# Nanobody design review: an ImmA/IrrE family metallo-endopeptidase

A phenylalanine sits beside a tyrosine on one strand of this bacterial ImmA/IrrE family metallo-endopeptidase, giving the site an aromatic patch among aliphatic and polar neighbors.

Target sequence: MDPIRRPPDLLVSAKQFLAWDRFPDLAIQLIRLDRPVGYFFPQGNAHPTVLLFYTDDRVREALFLLFHEVGHYLDEDTPAGSADPDLEAEQRAWRTGKELLAEFCEKEGLPLEWLSAYEDFARASLETYREKMR

Starting nanobody: QVQLVESGGGLVQPGGSLRLSCAASRSIKNVRYQGWYRQAPGKERESVASHLRGLPTLYADSVKGRFTISRDNAKNTVYLQMNSLKPEDTAVYYCTTLGVNDKDLSWGQGTQVTVSS

This is the structural model for those sequences.
């Protein structure tokens, strides 16, 4: 018996696009939860890792979080080891994530409206972050 | 690969409590991720509690306030304290970890929890 059901095809395709095709050192783990949440653990002496929590009815939001966290992985200004990013680092990660998402959407034939949705999602996420920073 | 063995499952009445244990074959200190998942009959495996290195613990909304993940690094053991159990909590519970040098999750074989009158 297979105790783990496969994640949605869209997330599997994105994981293959990001990790297998482009960033072989990056580990991406897809974890089912009752809401989407993303985390990035930067490199040290270990593989850099994205943990992406997803739910089947909010797959697009999980996809946006995945590309955002890979944006952190690519951010050359992120210090080695574990550190919380500042607001500028969050902004860079959203921008880099958008560039990768645009390539993925073109490859998969996804609607251009998803990039606008990504920007709206990023703006909302940055507003929450600004409130925590005061 | 680290080996994980869950224990502490059983039959309990609604409103009862159980504590699950997950014994690890290697040190669990400084791992990036440790979690508990559950899989009910006919449902997908889902995360219920996650210890994230350097971050607040993440709980599924359905268990928040009732379940608590904790660790004993000296015994290489992760715990899931489950209080106020409901029939909906009936599932096989699995422990998982992502070690410092691992690219993939390690999984236990699971322990059955049954909440029934």
């Amino acid at each position: 018996m297979d105790p783990i059901r496969r994640p949605p095809d869209l997330l599997v395709s994105a994981k293959q696009f990001l990790a297998w095709d482009r960033f072989p050192d990056l580990a991406i783990q897809l974890i089912r939860l009752d809401r989407p949440v993303g985390y990035f653990f930067p490199q040290g002496n270990a593989h850099p890792t994205v943990l992406l929590f997803y739910t089947d009815d909010r797959v697009r939001e999980a996809l946006f979080l995945l590309f955002h966290e890979v944006g952190h992985y690519l951010d050359e200004d992120t210090p080695a080891g574990s550190a919380d990013p500042d607001l500028e680092a969050e902004q860079r990660a959203w921008r880099t994530g958008k560039e990768l998402l645009a390539e993925f959407c073109e490859k998969e034939g996804l609607p251009l409206e998803w990039l606008s949705a990504y920007e709206d999602f990023a703006r909302a996420s940055l507003e929450t972050y600004r409130e925590k920073m005061r | 690969q680290v080996q994980l063995v869950e224990s502490g499952g059983g039959l309990v009445q609604p409103g009862g409590s159980l504590r699950l244990s997950c014994a690890a074959s290697r040190s669990i200190k400084n791992v990036r991720y440790q979690g508990w998942y559950r899989q009910a009959p006919g449902k997908e495996r889902e995360s219920v509690a996650s210890h994230l290195r350097g971050l607040p613990t993440l709980y599924a909304d359905s268990v928040k306030g009732r379940f608590t993940i904790s660790r004993d690094n000296a015994k290489n053991t992760v715990y899931l304290q489950m209080n106020s159990l409901k029939p909906e909590d009936t599932a096989v519970y699995y422990c998982t970890t992502l070690g410092v040098n691992d690219k993939d999750l390690s999984w236990g074989q699971g322990t059955q929890v049954t909440v029934s009158s």

Numbering runs sequentially along each chain, without an antibody scheme. All structures and binding changes here are computed, and none is measured in the lab.

At the start, binder Leu52 and Leu55 cover that patch, target Tyr39 and Phe41. CDR3 reaches target Gln29 and His47, while the framework meets the target's N-terminus and the stretch from Arg32 to Arg35. Each design applies several swaps to the template, meaning the best design so far.

## CDR2 and the aromatic patch

For L58I+L98T, the predicted result is a large loss of binding relative to the template. Binder Leu58 originally rests against target Leu33 and Phe53, while binder Leu98 only grazes target Thr49 and Leu51. The variant has no reliable pose. Branching close to the backbone may fit poorly, but neither swap can be singled out.

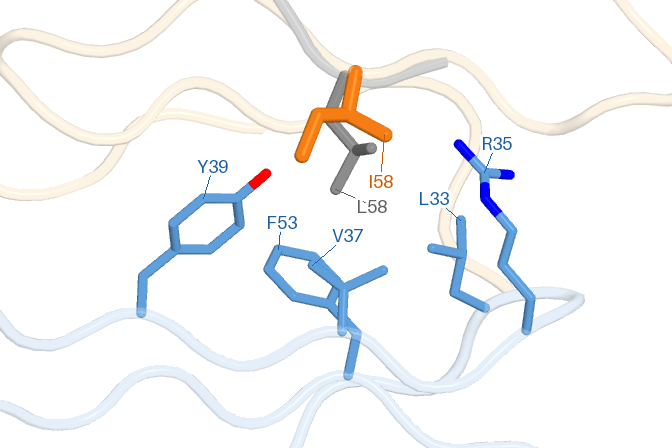
L58I overlaid on the earlier pose near target Leu33 and Phe53, with the old side chain gray, the new one orange and target residues blue. The close-ups each come from a single predicted structure, whose polar contacts are dashed; some don't hold up in repeat predictions, and the text doesn't count them.

The computed effect of R32S+L52V+L98Q+K103G is strongly unfavorable for binding. In the template, binder Arg32 lies on target Phe41 and hydrogen-bonds to Thr49 and the His47 backbone, and binder Lys103 lies along target Ala27 and His47. The variant cannot be placed with confidence. Shortening these side chains together with binder Leu52 plausibly removes too much contact surface.

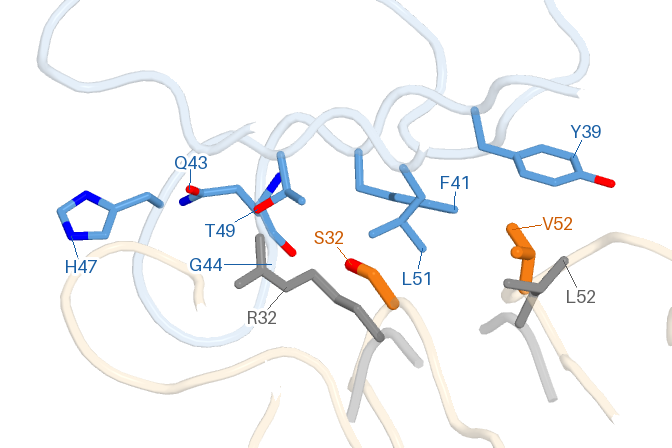
R32S+L52V near target Tyr39, Phe41, His47 and Thr49.

Predicted affinity after R53V+L55Y+L58W stands far below the template's. Aromatic rings replace the binder leucines on the aromatic patch and on target Leu33 and Phe53, while valine replaces an arginine that just brushes target Phe41. Crowding is possible, though no dependable pose emerges to show it.

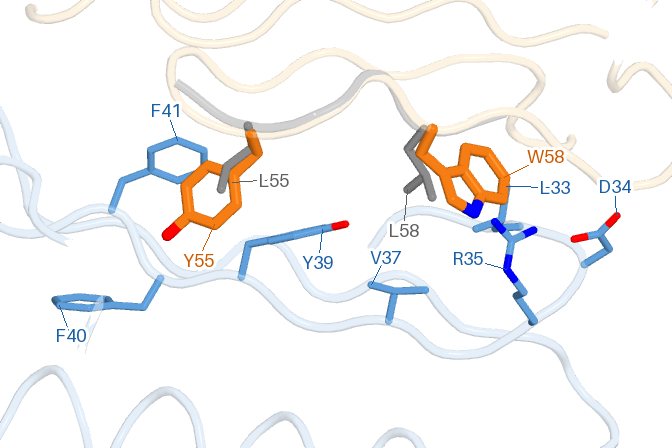
L55Y+L58W overlaid on the earlier pose near target Leu33, Tyr39 and Phe41.

Taken as a set, L55F+L58F+L98I appears to disfavor predicted binding heavily. The same CDR2 leucines become rings, this time without polar groups, and the binder again finds no trustworthy placement. Bulk is a likelier culprit than polarity, although the swap near target Thr49 and Leu51 may contribute. The starting nanobody remains the template.

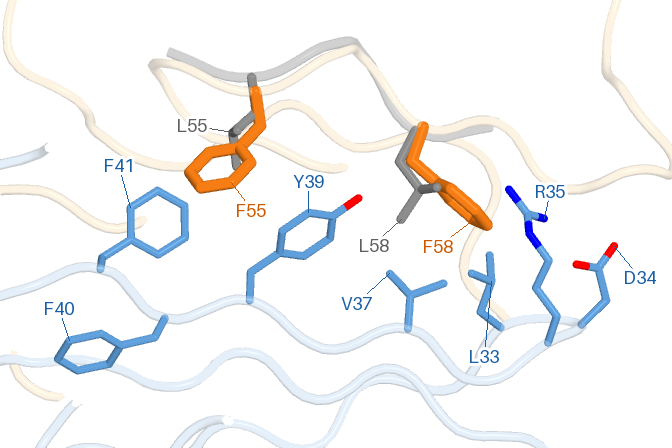
L55F+L58F overlaid on the earlier pose near target Leu33, Val37, Tyr39 and Phe41.

In the next design, R32I+L52P+L55R+L98Q renders the binder stickier in the prediction. Binder Ile32 gives up arginine's hydrogen bonds but stays on target Phe41, and binder Pro52 holds the aromatic patch while adding target Leu51. Binder Arg55 keeps target Tyr39, bonds to the Ala83 backbone and forms a salt bridge with Asp84. Binder Gln98 hydrogen-bonds to target Gln29 and Thr49, which leucine's side chain cannot do. The gain may reflect a better match of polar and nonpolar groups, and all four swaps enter the template.

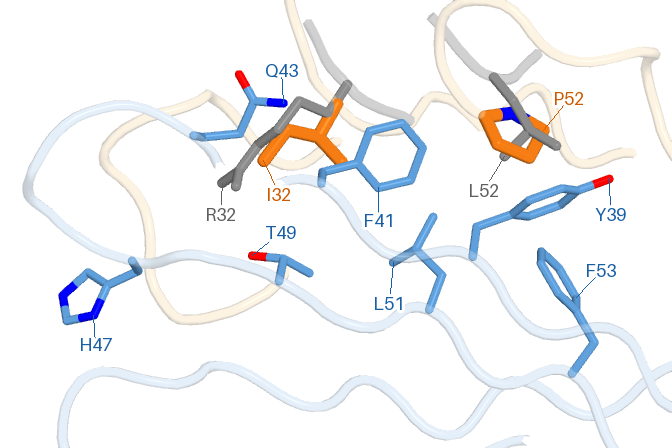
R32I+L52P near target Tyr39, Phe41 and Leu51.

## CDR3 and the loop around target His47

For T57P+V100P+N101G, the modelled result is a gain in binding over the template. Binder Asn101 leans on target Ala46, whereas Gly101 makes a backbone-to-backbone hydrogen bond with target Asn45. Binder position 57 stays off the target and position 100 stays marginal. Glycine may permit a useful turn while the prolines stiffen their loops. Some framework contacts with target Ile31 and Arg32 lapse, but all three swaps carry forward.

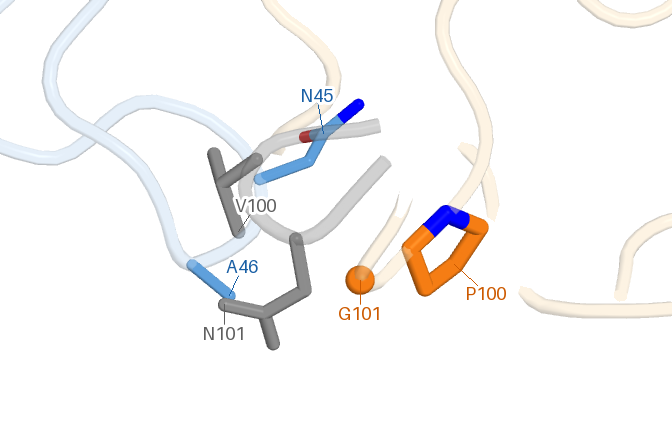
N101G+V100P near target Asn45 and Ala46, with the old binder overlaid on the new pose.

The expected effect of Y33R+P56M+G101R+K103I on binding is sharply unfavorable. Binder Ile103 loses lysine's hold on target Pro24, Ala27, Gln29 and His47. Binder Arg101 trades the bond to target Asn45 for contact with His47, and binder Arg33 leaves target Leu51, putting a charge by nonpolar Ile31 and Phe53. Any of these could be costly, while binder Met56 makes no lasting contact.

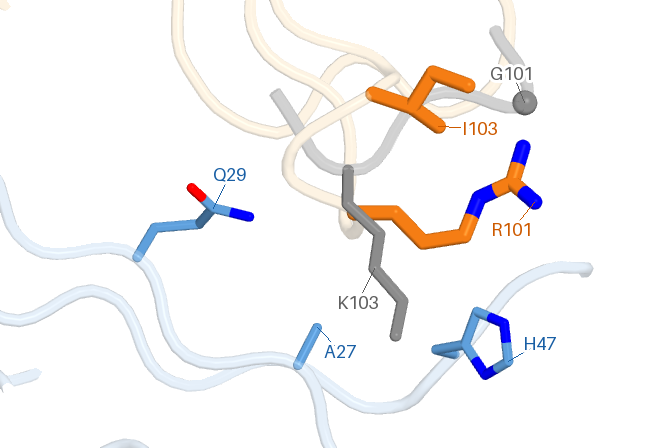
K103I+G101R near target Ala27, Gln29 and His47, with the old binder overlaid on the new pose.

## CDR1 and the edges of the site

Computed affinity after I32L+Y59L falls far below the template's. Binder Leu32 keeps target Phe41 and Thr49 but exchanges Leu51 for Asn45. Binder Leu59 gains a backbone hydrogen bond to target Arg35, while framework contacts with target Met1 and Asp2 disappear. These mixed changes do not clearly explain so large a drop.

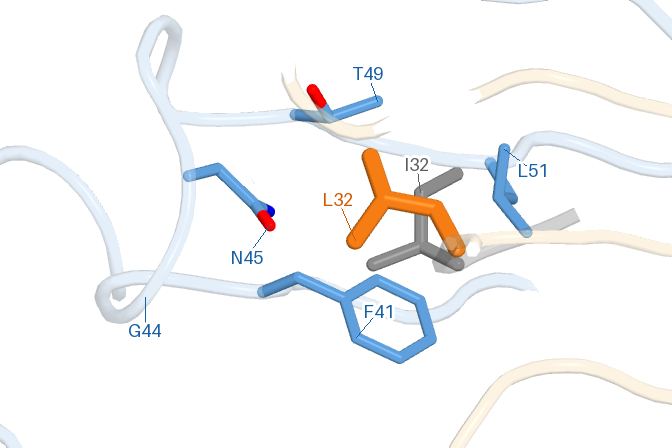
I32L near target Phe41, Asn45, Thr49 and Leu51.

As a pair, I32Y+D102E appears to favor binding in the prediction. Binder Tyr32 retains target Phe41 and Thr49 and adds hydrogen bonds to the backbone of target Pro42, Gly44 and Ala46. Binder Glu102 remains peripheral, near target His47, so tyrosine is the likelier contributor, though it is not isolated. Both swaps join the template.

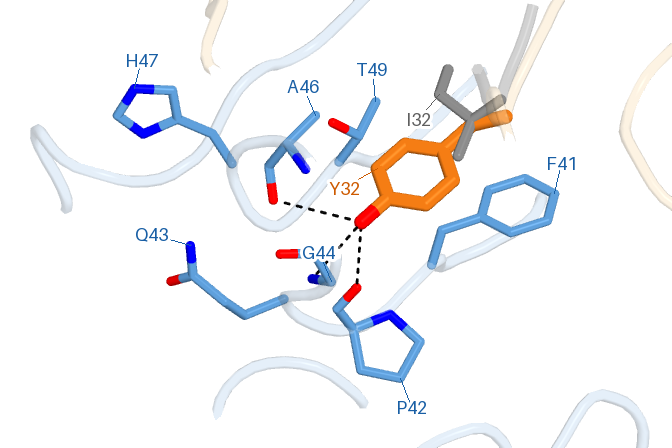
I32Y near target Phe41, Pro42, Gly44 and Ala46.

Y32F+K103N is predicted to leave the binder much less sticky. Binder Phe32 packs as tyrosine does but lacks the hydroxyl that bonds to the target loop. Binder Asn103 keeps its backbone bond to target Gln29 yet loses Pro24, Ala27 and His47, and binder Gly101 releases target Asn45. Both swaps plausibly loosen the same region.

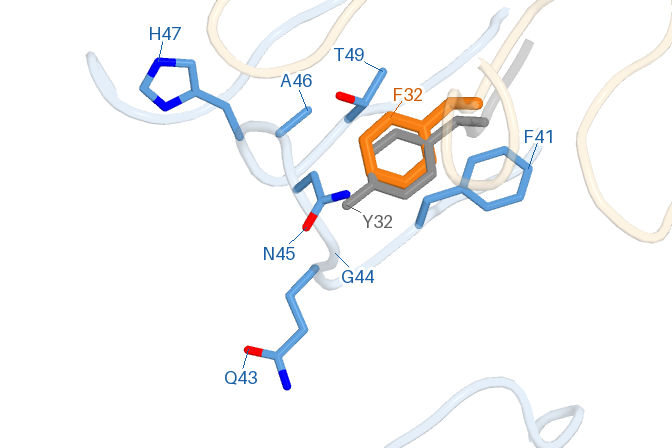
Y32F near target Phe41, Gly44, Ala46 and Thr49.

For N30S+Y59R+P100L, predicted binding is roughly at parity with the template, which stays unchanged. Binder positions 30 and 100 only skim the target loop before and after. Binder Arg59 loses a backbone bond to target Asp34, and binder Gln98 lets go of target Thr49. New contacts, including binder Tyr33 against target Phe53, may compensate.

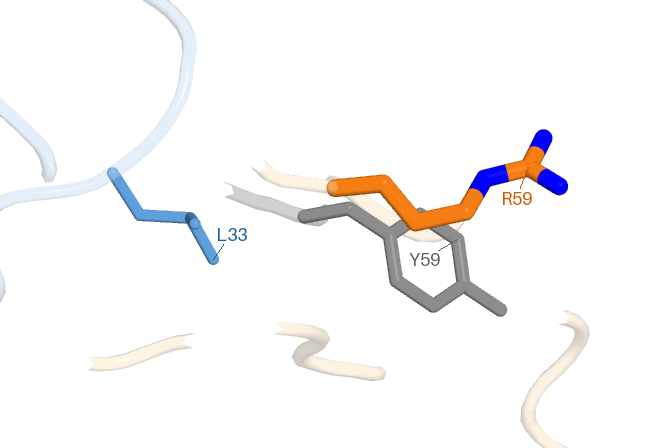
Y59R near target Leu33.

The modelled effect of V31A+Y32I+Y33L is favorable for binding. Binder Ile32 forfeits tyrosine's hydrogen bonds but regains target Leu51, which binder Pro52 also picks up. Binder Leu33 covers target Ile31 and Leu51 as its predecessor does, and binder position 31 remains out of contact. Smaller CDR1 side chains may settle better together on the strands. This design becomes the template, despite losing the salt bridge to target Asp84.

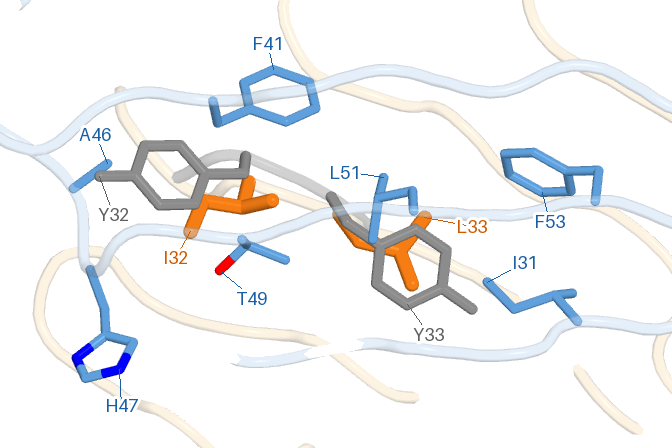
Y32I+Y33L near target Ile31, Phe41, Thr49 and Leu51.

## The flanks at target Leu33 and Gln29

Expected affinity after L33K+L58Y+G101S lies far below the template's. Lysine replaces a leucine facing nonpolar target Ile31 and Leu51, and tyrosine replaces one against target Leu33, Asp34 and Phe53. The replaced glycine only brushes target His47. Without a reliable pose, buried charge and crowding remain inferences.

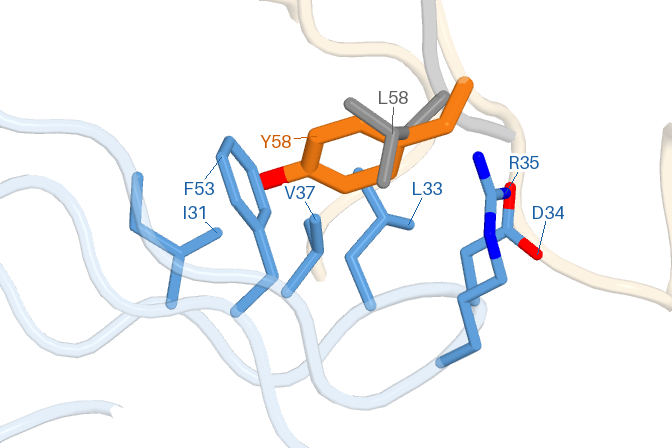
L58Y overlaid on the earlier pose near target Leu33, Asp34 and Phe53.

Taken together, L58F+E102K appears to disfavor computed binding strongly. Binder Phe58 keeps leucine's partners and adds target Arg35, Val37 and Tyr39, while binder position 102 stays at the fringe of target His47. The contacts do not explain the loss, though the ring may strain the fit or the charge reversal may matter.

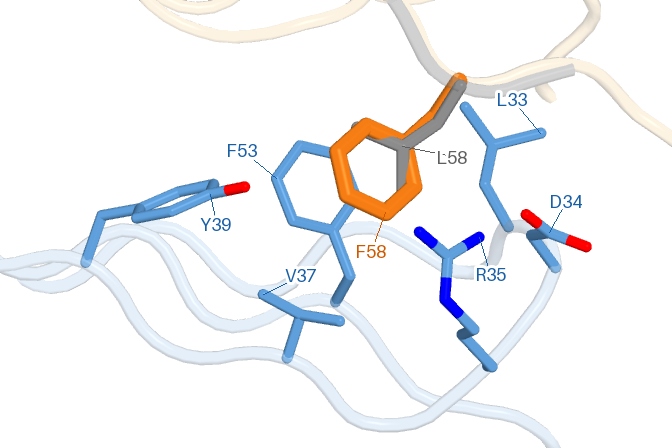
L58F near target Leu33, Arg35, Val37, Tyr39 and Phe53.

R53H+Q98S+K103F makes the binder about as sticky as the template in the prediction, and is not carried forward. Binder Phe103 preserves lysine's contacts with target Ala27, Gln29 and His47, though not Pro24, suggesting that packing matters more here than charge. Binder Ser98 still bonds to target Gln29 but not Thr49, and binder His53 eases off target Phe41.

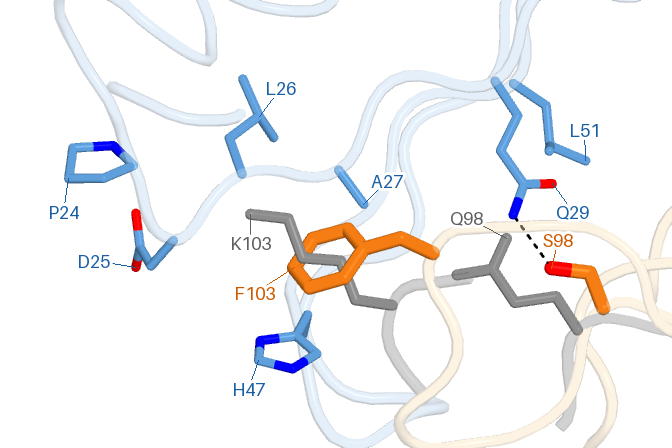
K103F+Q98S near target Pro24, Ala27, Gln29 and His47.

## The whole interface

The best design is the template produced by V31A+Y32I+Y33L. It differs from the start by V31A+R32I+Y33L+L52P+L55R+T57P+L98Q+V100P+N101G+D102E and is predicted to bind far better, with a confidently modelled interface.

Final sequence: QVQLVESGGGLVQPGGSLRLSCAASRSIKNAILQGWYRQAPGKERESVASHPRGRPPLYADSVKGRFTISRDNAKNTVYLQMNSLKPEDTAVYYCTTQGPGEKDLSWGQGTQVTVSS

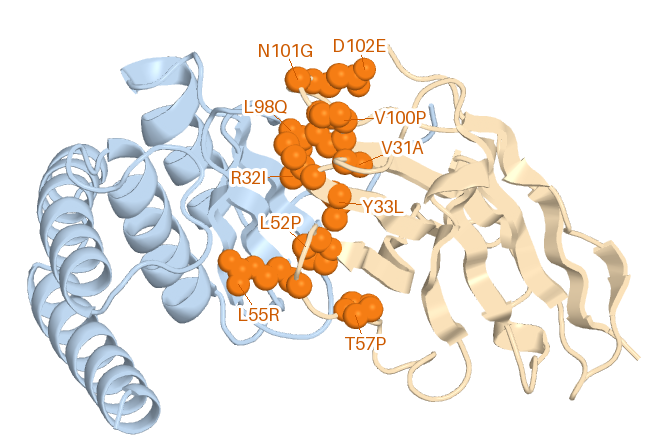
The final complex, with the target pale blue, the binder pale orange and side chains that differ from the start as orange spheres.

No swap is tested alone, so preferences at each position are inferred. The predictions favor a compact nonpolar center, with binder Ile32, Leu33 and Pro52 over target Ile31, Tyr39, Phe41 and Leu51. Beside it they favor binder Leu58 on target Leu33 and Phe53, and binder Arg55 on target Tyr39. Tyrosine also serves at binder positions 32 and 33.

In CDR3, they favor a hydrogen-bonding side chain at 98 for target Gln29, glycine at 101, and lysine or phenylalanine at 103 to span target Ala27 and His47.

The predictions argue against replacing binder Leu58, since every design that does so fares far worse. Large losses also accompany a positive charge at binder position 33, an aromatic ring at 55, serine, leucine or phenylalanine at 32, and glycine, isoleucine or asparagine at 103.